# A minibinder against a Coprobacillaceae phage protein

The target was a phage protein from Coprobacillaceae.

Target sequence: MELTINNQVYEFKAGIGFLRDANKRIQQKIEGTDRVKDVGLQYLIAGIIDGEIEDLIDTLDLMNKGCAPRLTKKQIENYIEEVEDIDKLFDEVLGFLKNANVSKRITKDLLRRVEEARKNQ

Starting binder sequence: MSERELRVARELRERLERRGGPKLKVSEEEFVEVLKTIARDLKEGRDPFLSFDADDEYGIVYAVVNGRIVNLLLSREELKLIEEVFGEEEEQ

Nothing was measured in a laboratory: the structures and the effect of each change were all computed predictions.

## The first helix and first strand

R19P, in the binder's first helix, was predicted to be harmful. R19 had made a backbone-to-backbone hydrogen bond with target K29, whereas the mutant could not be placed reliably on the target. Proline lacks an amide hydrogen and restricts the backbone, so it may have distorted this contact point. The starting design remained the current lead.

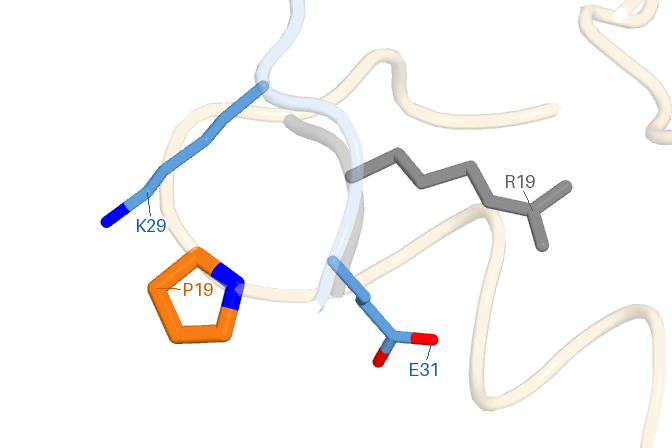
R19P overlaid on the earlier design's pose near target K29 and E31, with the old side chain gray, the new one orange and target residues blue. Here and below, any dashes link polar atoms that lie close in one sampled model; the text goes by what most predictions agree on, which may be fewer bonds.

L50I, in the first strand, left predicted binding about the same and was not kept. Leucine had rested against target I106, D109 and L110, while isoleucine retained only L110. An aliphatic side chain of equal size apparently sufficed despite the narrower contact.

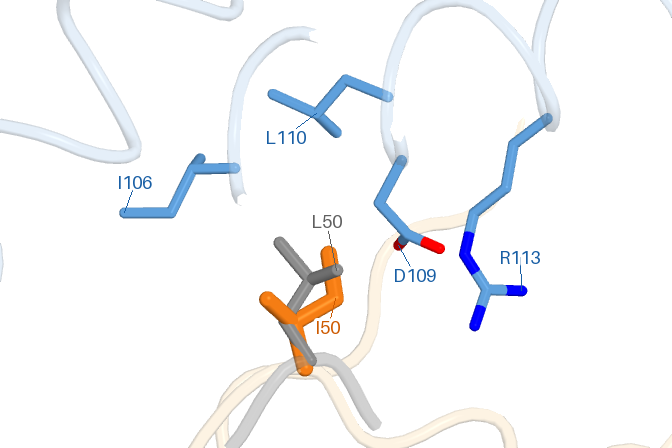
L50I beside target I106, D109, L110 and R113.

Back in the first helix, R18Q was predicted to be harmless. Arginine had formed a salt bridge with target E31, and glutamine found no lasting partner, which suggested that the ion pair contributed little. The current lead kept R18.

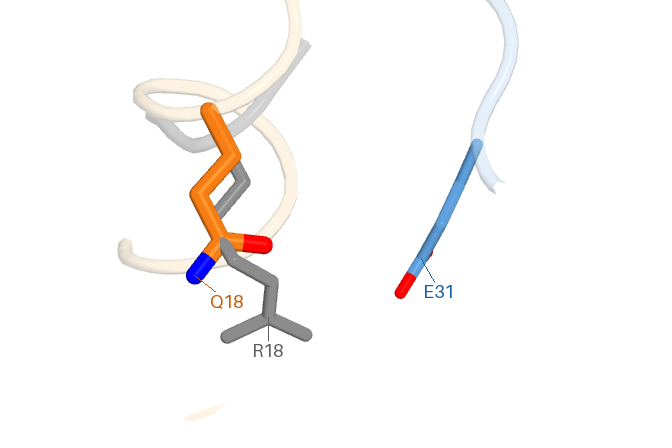
R18Q beside target E31.

## The strands facing target Q42

Predicted binding was stronger with S51N + I60V. In the first strand, serine had only grazed target Q42, whereas asparagine lay against target I106. In the second, valine preserved isoleucine's packing with target V39 and Q42. Neither change was tested alone, so the gain belonged to the pair, and both were carried forward.

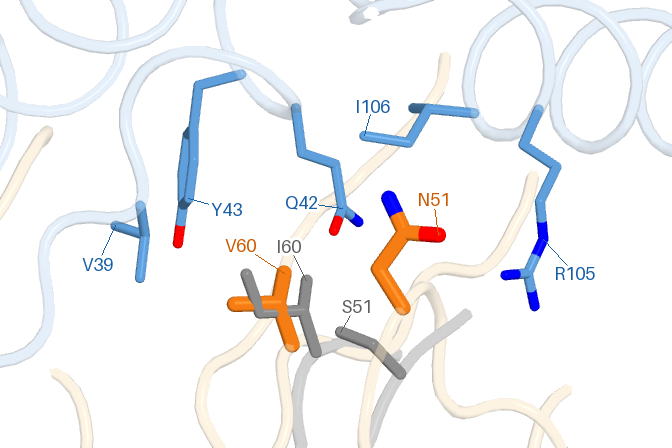
S51N + I60V among target V39, Q42, Y43, R105 and I106.

N71L, in the third strand, was predicted to be helpful and joined the current lead. Asparagine had hydrogen-bonded to target Q42 and leaned on Y43. Leucine nestled among target Q42, Y43 and A46, with a backbone hydrogen bond to Y43, probably a better match for a partly nonpolar surface. Elsewhere, a salt bridge formed between binder D55 and target R35, while one between binder D56 and target K37 disappeared.

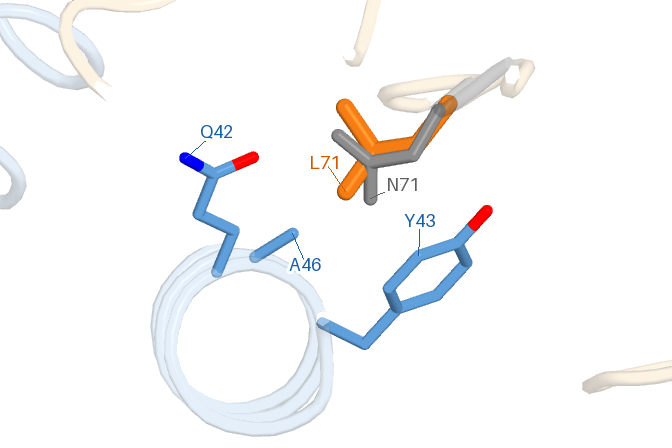
N71L beside target Q42, Y43 and A46.

## Along the second and third strands

R68K weakened predicted binding and was dropped. This third-strand arginine had merely brushed target D50, while lysine made a salt bridge with target E52. The contacts did not explain the loss, but they showed that an added ion pair need not improve a design.

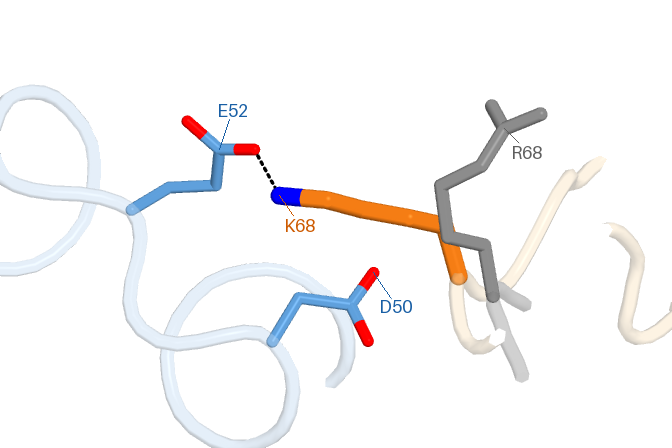
R68K beside target D50 and E52.

In the second strand, Y58L was predicted to be harmful, so tyrosine stayed. Both side chains lay against target I30, although the broad aromatic ring may have covered it better. The mutant also exchanged the salt bridge from binder D55 to target R35 for one from binder D53 to target K37.

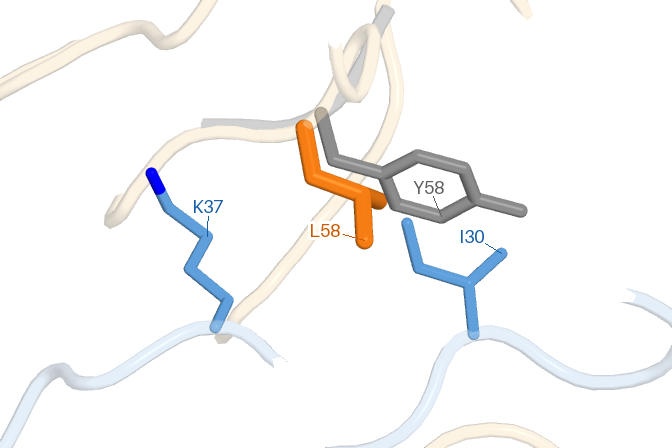
Y58L beside target I30 and K37.

With I69L, predicted binding was weaker. In the third strand, isoleucine had fitted among target A46, I49, D50, L110 and V114. Leucine lost the packing against D50 but kept the rest, including a backbone hydrogen bond to that residue. Binder D55 also lost its bridge to target R35 as binder D56 gained one to target K37. This largely hydrophobic patch seemed sensitive to where the side chain branched, and I69 was retained.

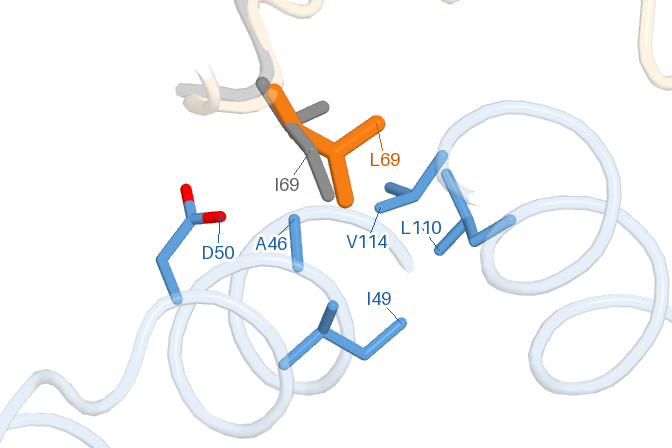
I69L among target A46, I49, D50, L110 and V114.

L71F made predicted binding far weaker and was discarded. Phenylalanine kept leucine's packing partners and also reached target L110, but the backbone hydrogen bond to target Y43 vanished. Nearby, binder L50 came away from target L110, binder V60 left target V39, and binder I69 lost its backbone hydrogen bond to target D50. The ring was probably too bulky, wedging apart surfaces that leucine had allowed to meet.

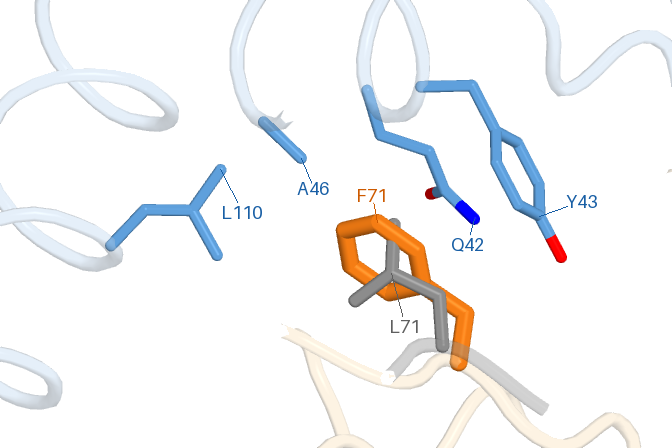
L71F beside target Q42, Y43, A46 and L110.

## Around target R113

The loop change D47W was predicted to be harmful and was not adopted. Either residue made a backbone hydrogen bond to target R113, but tryptophan removed a negative charge that may have complemented the arginine. Binder I69 also stopped packing against target D50, and the bridge from binder D55 to target R35 gave way to one from binder D56 to target K37.

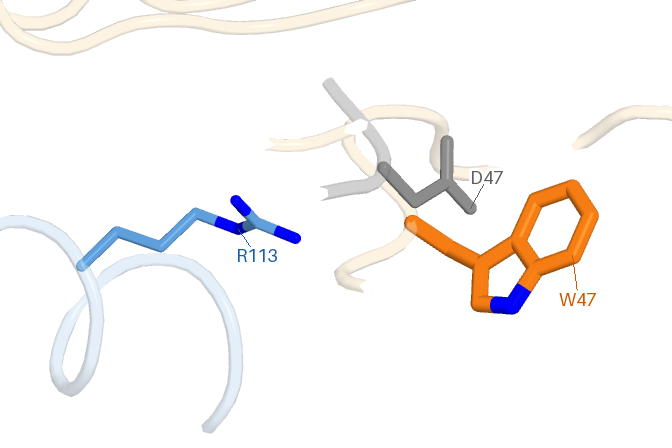
D47W beside target R113.

The double mutant R18Q + D47S had weaker predicted binding, and neither change was kept. Glutamine gave up the salt bridge to target E31 and only skimmed K29. Serine preserved the backbone hydrogen bond to target R113, and binder D53 gained a bridge to target K37. Since R18Q had appeared harmless in the starting design, losing aspartate was the likelier cause, though D47S was never isolated.

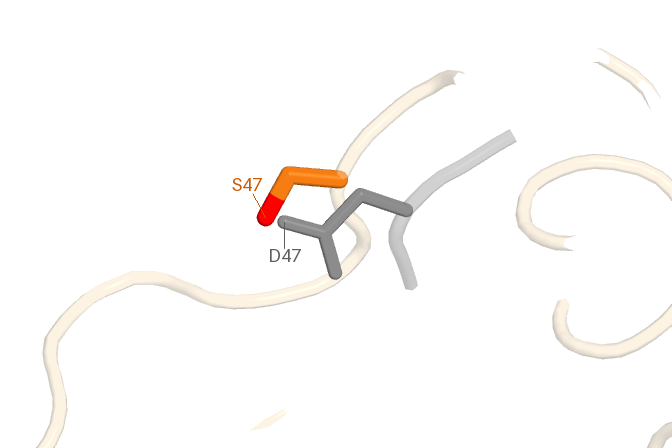
D47S, with no target residue near enough to be drawn.

Y62V, in the second strand, strengthened predicted binding, and this mutant became the current lead. Tyrosine had rested on target R113 alone in the preceding lead, whereas valine met both L110 and R113. A compact hydrophobic group may have settled more easily against that target helix. Binder D56 gained a bridge to target K37 and binder D55 lost its bridge to target R35, so that exchange was not in itself a sign of harm.

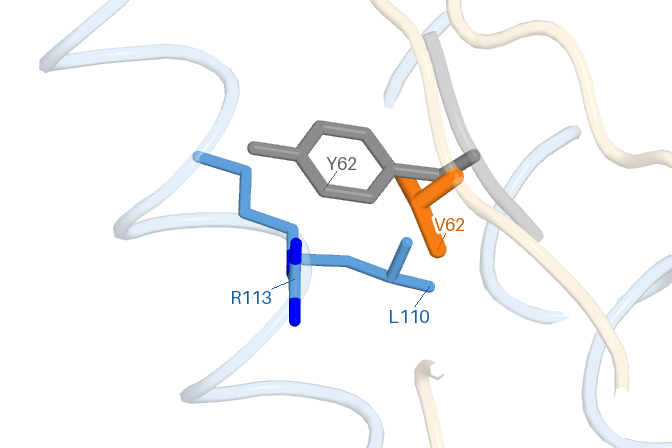
Y62V beside target L110 and R113.

F49W + L72K was predicted to make little difference. Binder loop position 49 kept its backbone hydrogen bond to target R113, and third-strand position 72 still scarcely reached target Y43, suggesting that neither side chain mattered much. New packing of binder V64 against target R113 and a bridge from binder R68 to target E52 brought no clear benefit. The pair was set aside.

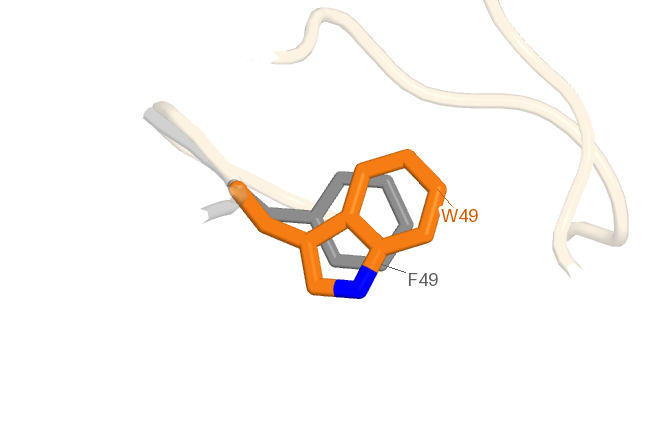
F49W, with no target residue within drawing range.

## The first strand and its adjoining loop

L50F was predicted to be harmful, and leucine stayed. Phenylalanine met the same target residues, Q42, D109 and L110, and added I106, but binder V60 lost its packing against target Q42. The larger ring may have gained its contact at a neighbor's expense.

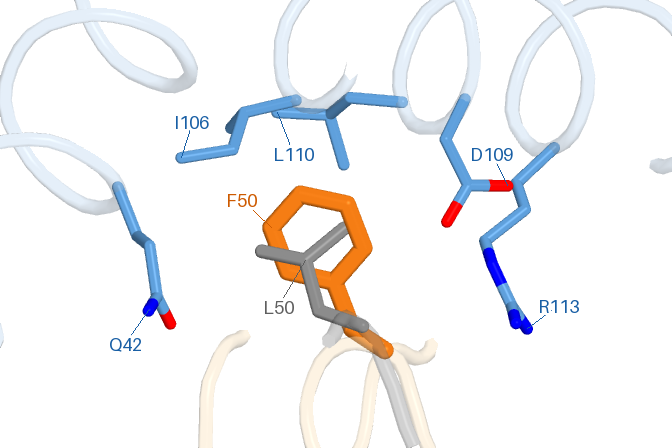
L50F among target Q42, I106, D109, L110 and R113.

In the loop after the first strand, D55E gave stronger predicted binding and was carried forward. Aspartate had lacked a stable partner in the current lead, while glutamate both lay along target R35 and formed a salt bridge with it. Its extra methylene plausibly supplied the reach. Binder N51 also gained a hydrogen bond to target Q42, binder D53 a bridge to target R35, and binder D56 packing against target I30.

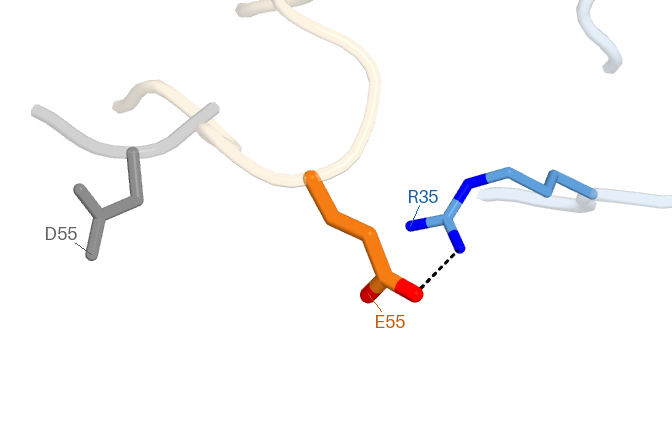
D55E beside target R35, with the old binder overlaid on the new pose.

With L50V, predicted binding was much weaker, and the current lead stood. Leucine had pressed against target Q42, I106, D109 and L110, but valine made only glancing contact with these and with R105 and R113. The hydrogen bond from binder N51 to target Q42 was lost too. Because the similarly branched isoleucine had been tolerated in the starting design, valine was probably too short.

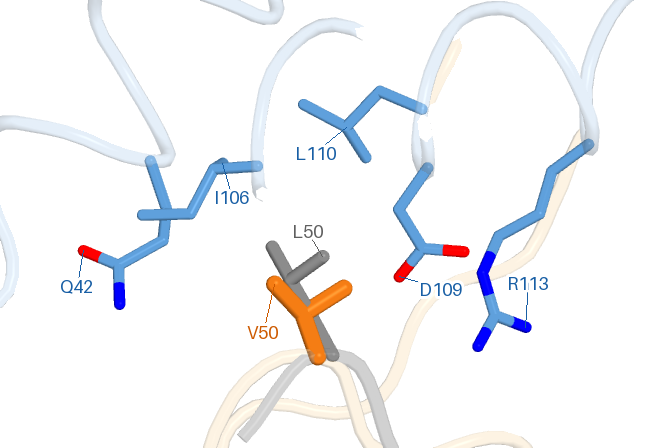
L50V among target Q42, I106, D109, L110 and R113.

## The assembled interface

The best design carried S51N + D55E + I60V + Y62V + N71L. Its interface was modelled with confidence, and its predicted binding was far stronger than that of the starting design.

Final binder sequence: MSERELRVARELRERLERRGGPKLKVSEEEFVEVLKTIARDLKEGRDPFLNFDAEDEYGVVVAVVNGRIVLLLLSREELKLIEEVFGEEEEQ

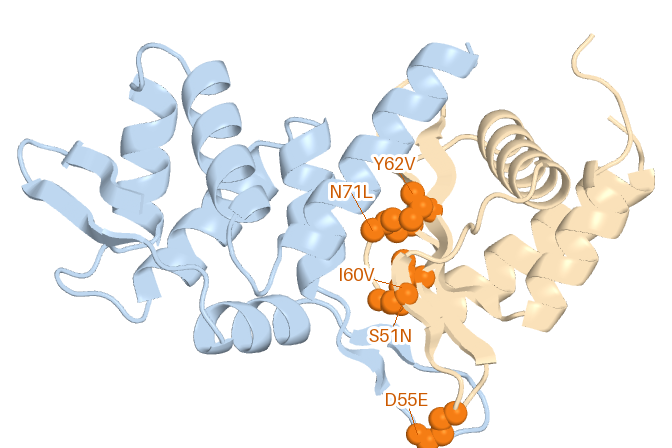
The whole final complex, with the target pale blue, the binder pale orange and side chains that differ from the start as orange spheres.

The predictions favored closely fitted aliphatic side chains against the target's helices. On the binder, that meant leucine at 50 facing target I106 and L110, valine at 62 facing L110 and R113, isoleucine at 69 in the patch around A46, I49 and V114, and leucine at 71 facing Q42 and Y43. Binder N51 and V60, both beside target Q42, were favored as a pair.

Around that core, the predictions preferred an acidic binder loop facing target R35 and K37, with glutamate at 55, along with tyrosine at 58 against target I30 and aspartate at 47 near target R113. Binder positions 18, 49 and 72 appeared more forgiving. The choices to avoid were proline at 19, lysine at 68, leucine at 58 or 69, tryptophan and possibly serine at 47, and phenylalanine at 50. The largest predicted penalties came from apparent mismatches of size in the core: too little side chain with valine at 50, and too much with phenylalanine at 71.